# A helical minibinder against a lantibiotic dehydratase domain protein

The binder covers a patch of strands and loops near the C-terminal end of the target sequence. Leucines, a valine, a proline and a tryptophan make up a nonpolar surface there, bordered by arginines. The target is a lantibiotic dehydratase N-terminal domain-containing protein from Catellatospora, or possibly one domain of it.

Target sequence: MTGPARRPGPAGHTSSGGEARQPDPADQPGGLARRQEELVRSLVAGAVTPQGFDPGAVAATRDALLRKRAEEVARHWPRLAASAASHQGGWPAAFGAWASGRAPQGSLRDGWDYSRALPPRDPAAARELALRELLWAYDGLTAPKPRRGPALRLHAGELFVRWRGRALTRPLRRAR

Starting binder: MTKKEFKKELKKMAGDFASVNYFIDDDEPLDQLYKAYELGYTAKEVYDAFAEFIREELEKIGLQ

Predicted structure:
């Protein structure tokens, strides 16, 4: 809450929505807190920019937050991020376009959800996804969880095995 | 063949090979092995590739 809501001379009035002889909505009890909550939802979840905030400044802040999220996702998903190097604006632009309007769910899950929506065509990124599927169980509904027990994934003619605390790979070959 | 029939063939080839049975007895690893069968490998080809891989890894760490 900013300072006292007292305004000099409440002479005018207009609409019943808070502009007629009434103080600015931000000056009413609880109004600033509500507007702050609306701003946070707009910045984080992509909700509409609330009245009283500069649309350009909110958009710039939202874009900066999306770039920061993209960097965090790239740390968990380096091959996915590298696969977007030729995209206009690189990985931050590719991820940001997808993530706009989507609340963050953590960098491991965000990269996974991105890959489920936009399956990687790049072989290194596709292989990275297969390795994540070897180590983590994820159903798209709840947060990824570390796998327990034996794990195996067939990917592009390679057999990925998690066994005895190790992750191992071997090409699958036909007998001659 | 069906996945159940496929599992039965793998179990028959595995016998008492504990390290191989560790994987075959779990539905998710078995699903992945069956996927190779669906891509055109025979059950024997799938078993031989997987079991040989396990055997080679055991040899690397001094286990037989």
């Amino acid at each position: 809450m900013t300072g006292p809501a007292r305004r000099p001379g409440p002479a005018g009035h207009t609409s019943s929505g808070g502009e007629a002889r009434q103080p600015d909505p931000a000056d009413q009890p609880g109004g600033l807190a509500r507007r702050q909550e609306e701003l946070v939802r707009s910045l984080v979840a992509g909700a509409v920019t609330p009245q009283g905030f500069d649309p350009g400044a909110v958009a710039a802040t939202r874009d900066a937050l999306l770039r920061k999220r993209a960097e965090e996702v790239a740390r968990h998903w380096p091959r996915l991020a590298a696969s977007a190097a030729s995209h206009q604006g690189g990985w931050p632009a590719a991820f940001g376009a997808w993530a706009s309007g989507r609340a963050p769910q953590g960098s491991l899950r965000d990269g996974w959800d991105y890959s489920r929506a936009l399956p990687p065509r790049d072989p290194a990124a596709a292989r990275e996804l297969a390795l994540r599927e070897l180590l983590w169980a994820y159903d798209g509904l709840t947060a990824p969880k570390p796998r327990r027990g034996p794990a195996l994934r067939l990917h592009a003619g390679e057999l990925f095995v998690r066994w005895r605390g190790r992750a191992l790979t071997r090409p699958l070959r036909r007998a001659r | 063949m069906t996945k159940k029939e496929f599992k039965k063939e793998l179990k028959k080839m595995a016998g008492d090979f504990a390290s191989v049975n560790y994987f075959i007895d779990d539905d998710e690893p078995l699903d992945q092995l069956y996927k190779a069968y669906e891509l055109g490998y025979t059950a024997k080809e799938v078993y031989d590739a997987f079991a040989e891989f396990i055997r080679e890894e055991l040899e690397k760490i001094g286990l037989q």

The binder has 64 residues, so every higher residue number belongs to the target. Its helix 2 lies against target P150 and W163, helix 3 meets the strand around L152, and helix 4 runs across V161, L168 and W163. All structures and binding outcomes here are computer predictions, not measurements. Each mutant is made from the best design so far and compared with it.

## Helices 2 and 3 and their partners on the strands

What does Q32M do in binder helix 3?

Prediction: The change is computed to be unfavorable. Q32 rests against target L152 and R153 and hydrogen-bonds to the backbone of L154, whereas the mutant cannot be placed reliably on the target. Methionine has similar reach but no amide, so the missing hydrogen bond is a plausible cause.

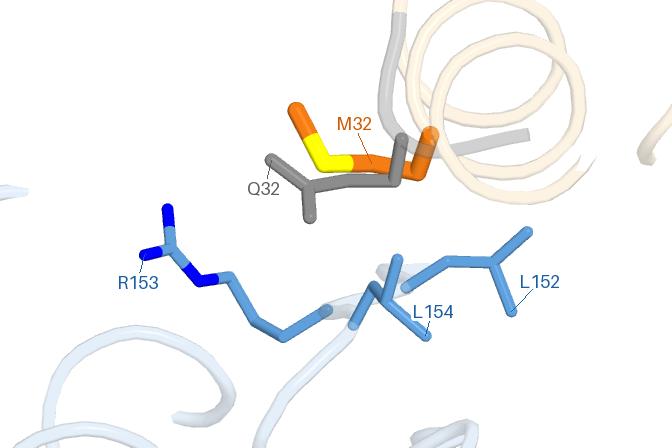
Q32M beside target L152, R153 and L154, with the old side chain gray, the new one orange and target residues blue. Only one of the repeated predictions is pictured each time, with dashes for its possible hydrogen bonds; the description keeps to bonds found in a majority of the models.

How does Y22W/Y41Q fare, with a change in helix 2 and another in a loop?

Prediction: This pair is computed to be unfavorable. Binder Y22 lies on target P150 and W163, and Y41 on L172 and R174. No dependable binding arrangement emerges for the mutant. Extra bulk at 22 or the loss of a ring at 41 could be responsible.

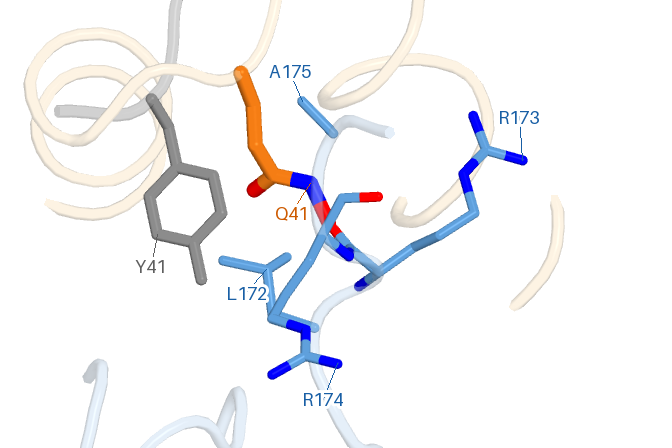
Y41Q beside target L172, R173, R174 and A175.

What follows from F23L/F50N, in helices 2 and 4?

Prediction: The computed effect is unfavorable. Binder F23 contacts target P150, L152, V161 and W163, while F50 covers L152 and L159. With both rings gone, the binder's placement is uncertain. Poorer coverage of the nonpolar patch is a likely reason, though this mutant cannot separate the two changes.

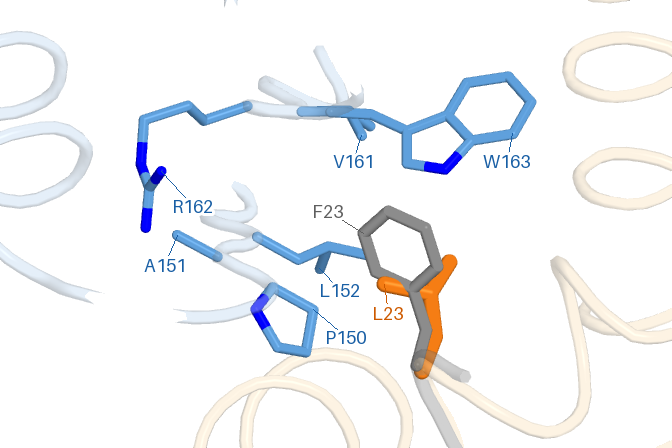
F23L, overlaid on the earlier design's pose, with target P150, L152, V161 and W163.

What is the effect of A36Y/I54S, in helices 3 and 4?

Prediction: Together they are computed to be unfavorable. Binder A36 only grazes target L154 and L172, and I54 sits against W163. The mutant adds a large ring at one site and removes nonpolar surface at the other, but its modelled complex is too uncertain to show which matters.

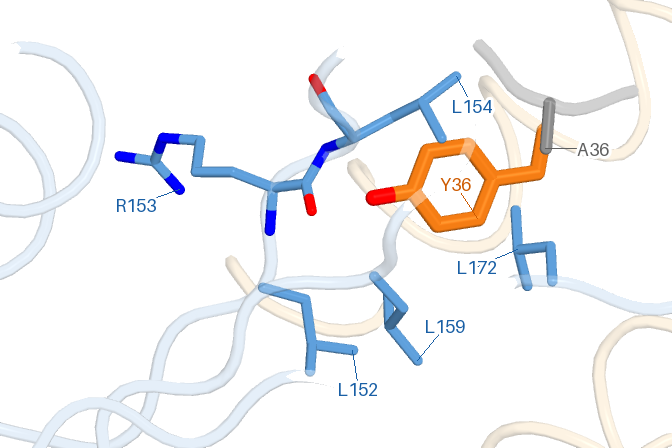
A36Y near target L154, L159 and L172.

Does D26N matter, in the loop between helices 2 and 3?

Prediction: It is computed to be neutral. Binder D26 touches target P150, while asparagine keeps no consistent contact. Neither that contact nor the negative charge seems essential. The starting sequence remains the best design so far.

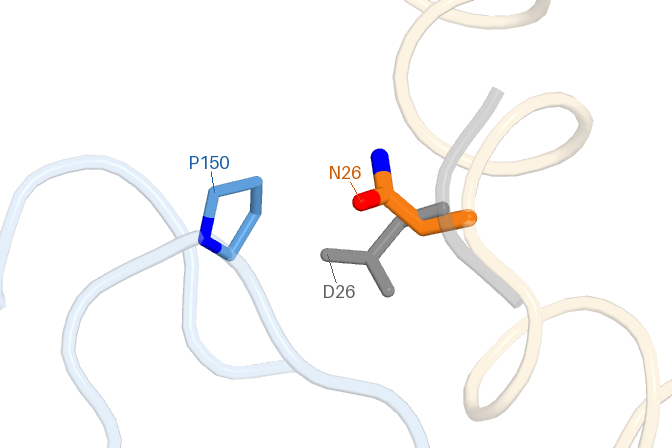
D26N next to target P150.

What happens with leucine in both the loop and helix 3, D26L/Q32L?

Prediction: The mutant is computed to be unfavorable. It has no reliable pose to compare with D26 on target P150 and Q32 along L152 to L154. Like methionine, leucine at 32 cannot supply the hydrogen bond to the target backbone, although D26L may also contribute.

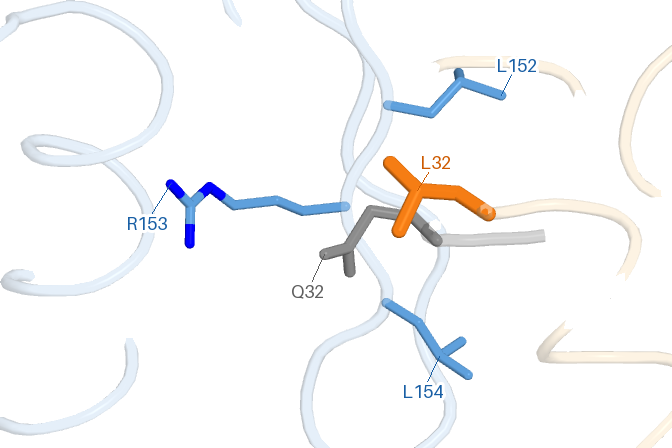
Q32L beside target L152, R153 and L154.

How does F23L behave alone?

Prediction: By itself, F23L is computed to be unfavorable. The binder loses its well-defined placement even with F50 intact. Leucine is still hydrophobic, which suggests that spanning target P150, L152, V161 and W163 takes the size or flat face of an aromatic ring.

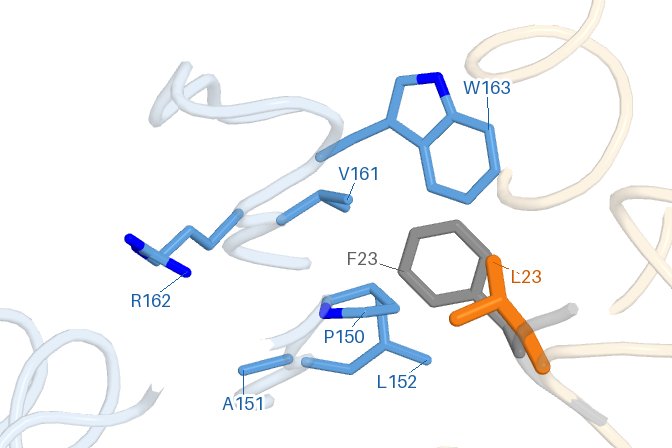
F23L among target P150, L152, V161 and W163.

What about Q32Y/I54V?

Prediction: An unfavorable effect is computed. Tyrosine replaces the amide that bonds to the backbone of target L154, and valine shortens the side chain lying on W163. Either could cost something, and the mutant's position is too doubtful for its contacts to be read.

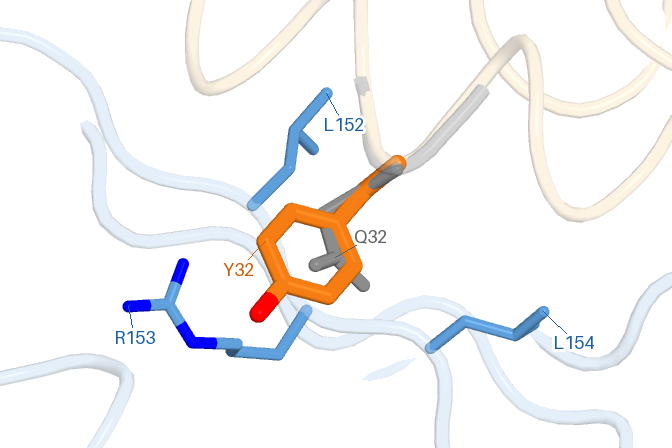
Q32Y beside target L152, R153 and L154.

What does adding a hydroxyl, F23Y, do in helix 2?

Prediction: It is computed to be strongly favorable. The ring keeps target P150, L152 and V161, exchanges contact with W163 for A151, and now hydrogen-bonds to the backbone of R162. Binder F50 also gains contact with V161. Tyrosine probably preserves the aromatic packing while its hydroxyl fixes the ring to the target strand. F23Y is carried forward in the best design so far.

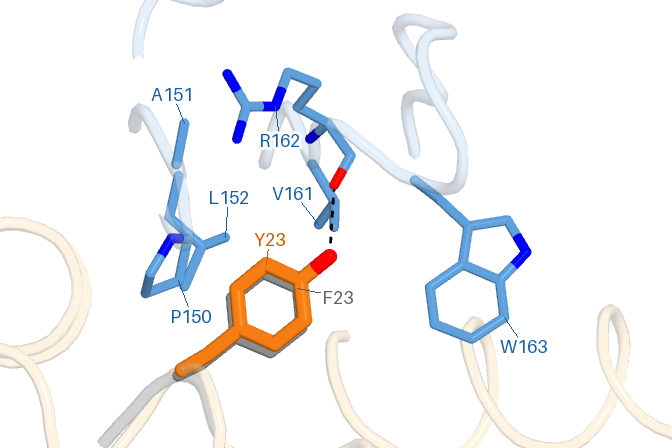
F23Y among target P150, A151, L152, V161, R162 and W163.

## Helix 4, target W163 and the bordering arginines

What is the result of removing a helix 4 side chain with E52G?

Prediction: The result is computed to be neutral. In the best design so far, E52 forms salt bridges with target R170 and R173, and glycine makes no lasting contact. These bridges may be worth little, as is common where water competes for the charges. E52 stays.

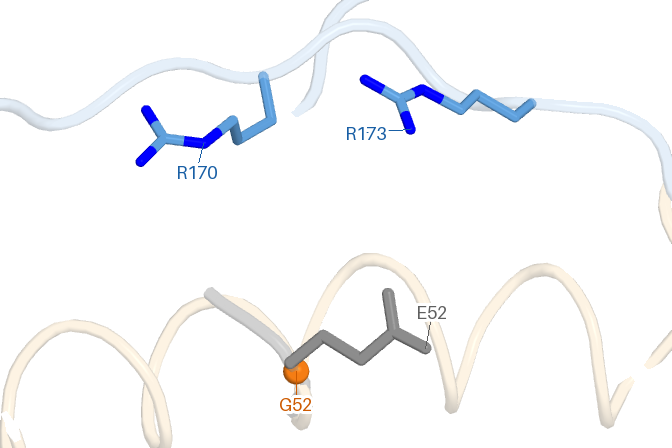
E52G near target R170 and R173.

How does I61L fare, toward the end of helix 4?

Prediction: Essentially no difference is computed. Binder I61 just brushes target R164, and leucine rests on it more fully, while the bridge from binder E52 to target R170 disappears. Reshaping a nonpolar side chain here seems to offer little, and the change is not kept.

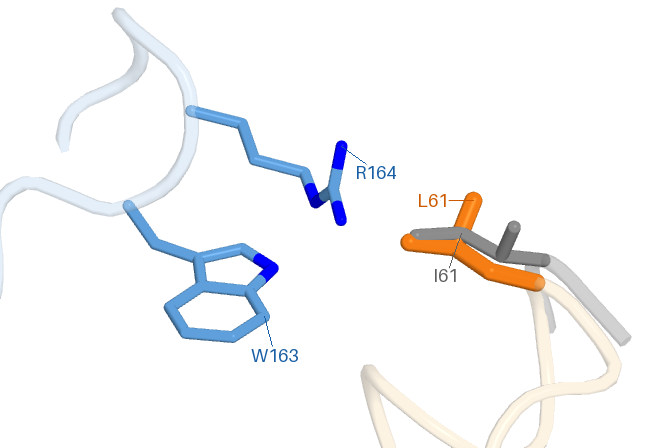
I61L beside target W163 and R164.

What comes of L33W/I54M, in helices 3 and 4?

Prediction: The combination is computed to be unfavorable. W33 still meets target L152 and L159, and M54 still meets W163. Elsewhere binder Y41 gains a hydrogen bond to the backbone of L172, but S19 leaves W163, Y22 leaves G149, and E57 loses its salt bridge with R166. The new side chains may shift the binder's seating, though neither can be singled out.

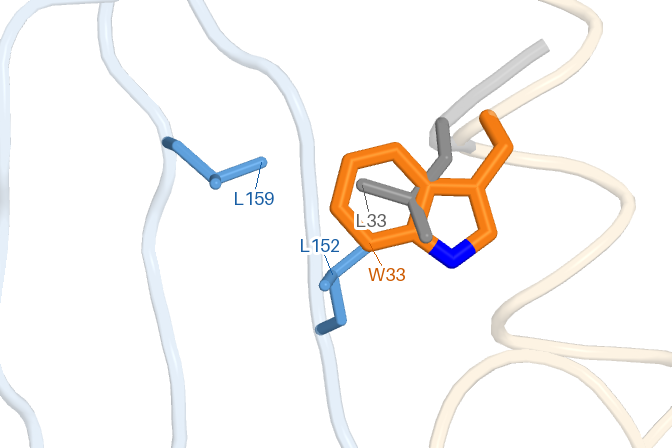
L33W against target L152 and L159.

What do F53I/I61E, both in helix 4, do together?

Prediction: They are computed to be favorable. I53 retains the phenylalanine's contacts with target V161, L168 and R170, giving up T169. E61 replaces a glancing contact with a salt bridge to R164 and a hydrogen bond to W163. Those polar links are an attractive explanation, given the neutral result for leucine at 61, but neither change is tested alone. Both join F23Y in the best design so far.

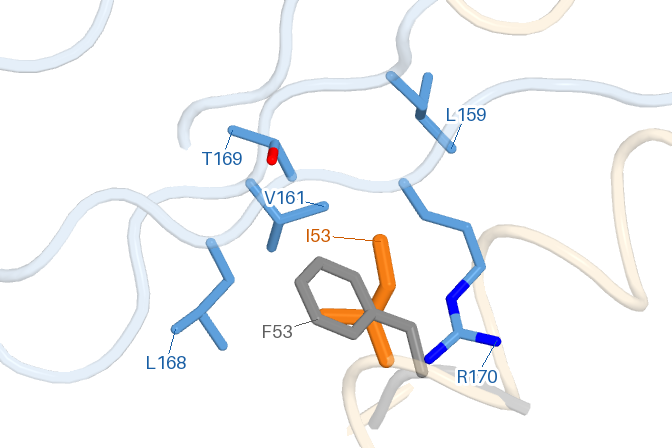
F53I near target V161, L168, T169 and R170.

## The nonpolar patch and the strand backbones

What happens when F50E puts a charge in place of a helix 4 ring?

Prediction: The change is computed to be neutral. F50 covers target L152, L159 and V161, whereas glutamate only skims the two leucines. Binder P29 gains contact with L152 and I53 with T169, which may compensate, but the contacts do not fully explain this tolerance. F50 is retained.

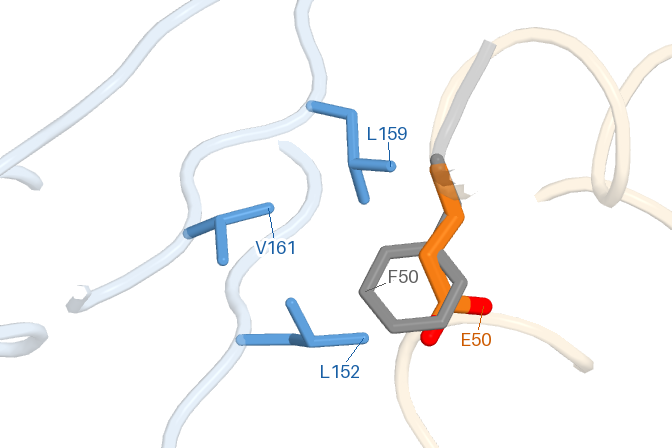
F50E beside target L152, L159 and V161.

How does I54Y/L63Y compare, with tyrosines in helix 4 and the binder's tail?

Prediction: This mutant is computed to be unfavorable. Y54 stays on target W163, and position 63 has no persistent contact before or after. Binder A49 picks up L172, but W163 loses both the packing of L58 and the hydrogen bond from E61. A ring at 54 may crowd these neighbors, though an effect of L63Y is not excluded.

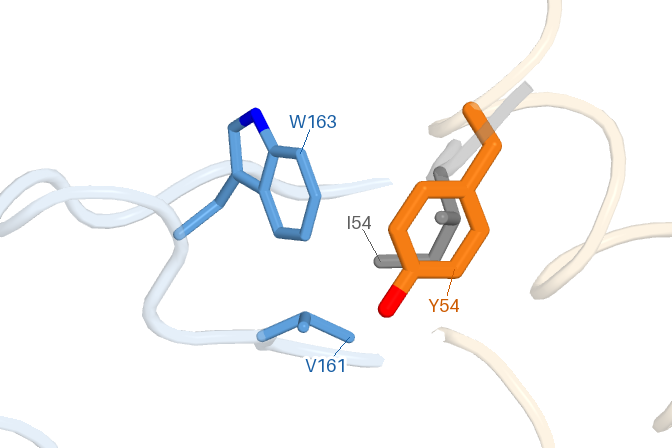
I54Y beside target V161 and W163.

What does Q32S do in helix 3?

Prediction: Serine is computed to be neutral. It still touches target L152 and R153, and hydrogen-bonds to the backbone of L152 instead of L154. Alongside the methionine, leucine and tyrosine mutants, made on the starting design, this suggests that position 32 suits a modestly sized polar group that can bond to the strand. Q32 is kept.

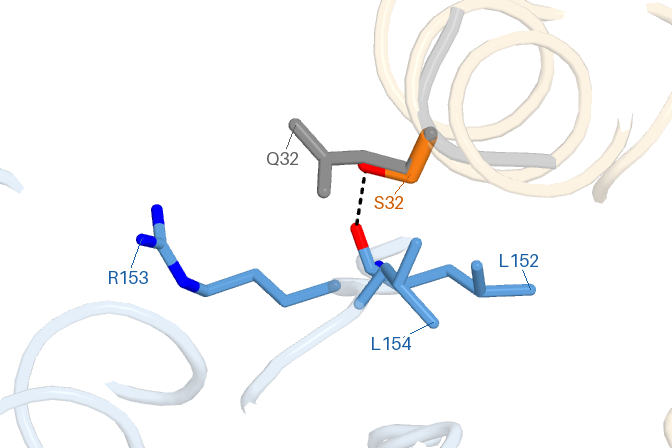
Q32S beside target L152, R153 and L154.

What is expected of Y23Q/E57S, in helices 2 and 4?

Prediction: The pair is computed to be strongly unfavorable. It removes both the ring whose hydroxyl bonds to the backbone of target R162 and the glutamate that lies on W163 and L168 and pairs with R166. No trustworthy pose remains. The sensitivity of position 23 makes Y23Q a likely contributor, but the share due to E57S is unknown.

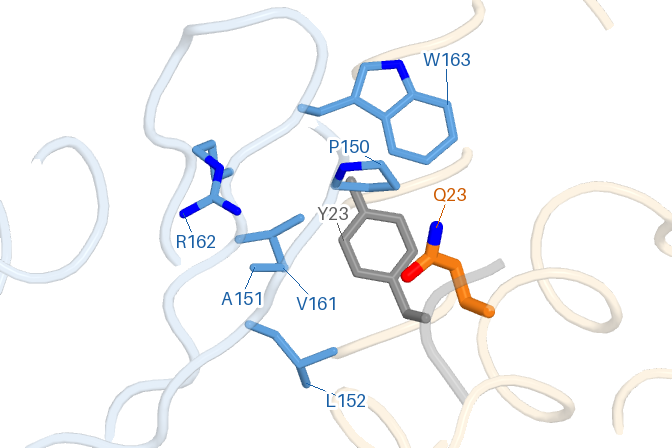
Y23Q among target P150, A151, L152, V161 and R162.

How does A36Y/F50V fare, enlarging a helix 3 side chain and shrinking one in helix 4?

Prediction: The exchange is computed to be unfavorable. Y36 keeps the alanine's contact with target L154 and adds L172 and a hydrogen bond to the backbone of E158. V50 holds L159 but loses L152 and V161. Binder L33 also loses L159, while P29 gains L152 and I53 gains T169. Because position 50 tolerates glutamate, lost ring packing alone is a weak explanation. Bulk at 36 or valine's poor fit in helices may matter, but neither change is isolated, and neither is kept.

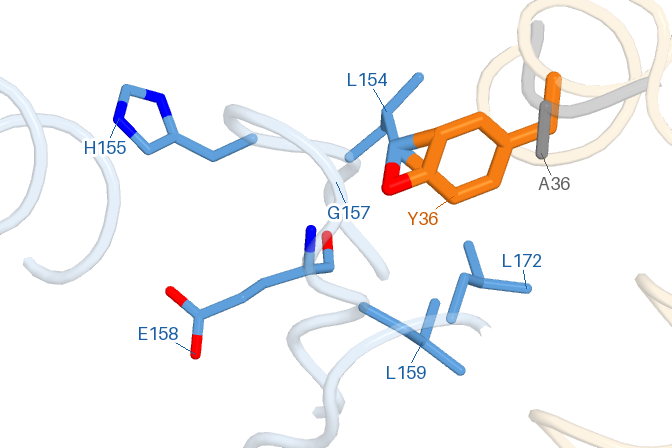
A36Y near target L154, E158, L159 and L172.

## The whole interface

The best design overall carries F23Y/F53I/I61E, and its binding is computed to be far more favorable than that of the start, with a confidently modelled interface.

Final binder: MTKKEFKKELKKMAGDFASVNYYIDDDEPLDQLYKAYELGYTAKEVYDAFAEIIREELEKEGLQ

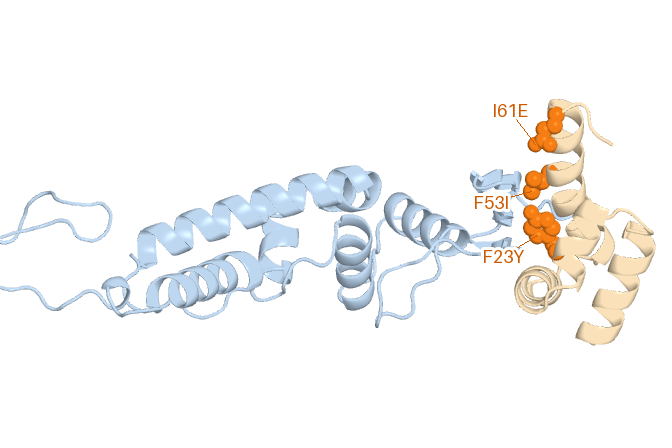
The whole final complex, with the target pale blue, the binder pale orange and side chains that differ from the start as orange spheres.

The predictions favor a binder that covers the target's nonpolar patch and also hydrogen-bonds to its strand backbones. The clearest preference is tyrosine at binder position 23, with its ring on target P150, A151, L152 and V161 and its hydroxyl at R162. At position 32 they favor glutamine or serine, either of which reaches the backbone of the strand from L152 to L154.

Along helix 4, the favored arrangement surrounds target W163 with binder I54, E57 and L58, and combines isoleucine at 53 with a glutamate at 61 that links W163 and R164. Not every contact carries equal weight, since D26N, F50E and E52G each give up contacts at no clear computed cost.

The predictions argue against removing the ring at 23 or placing nonpolar or bulky side chains at 32. They also advise caution with large rings at 33 and 36 and with replacing I54, although that evidence comes entirely from paired changes.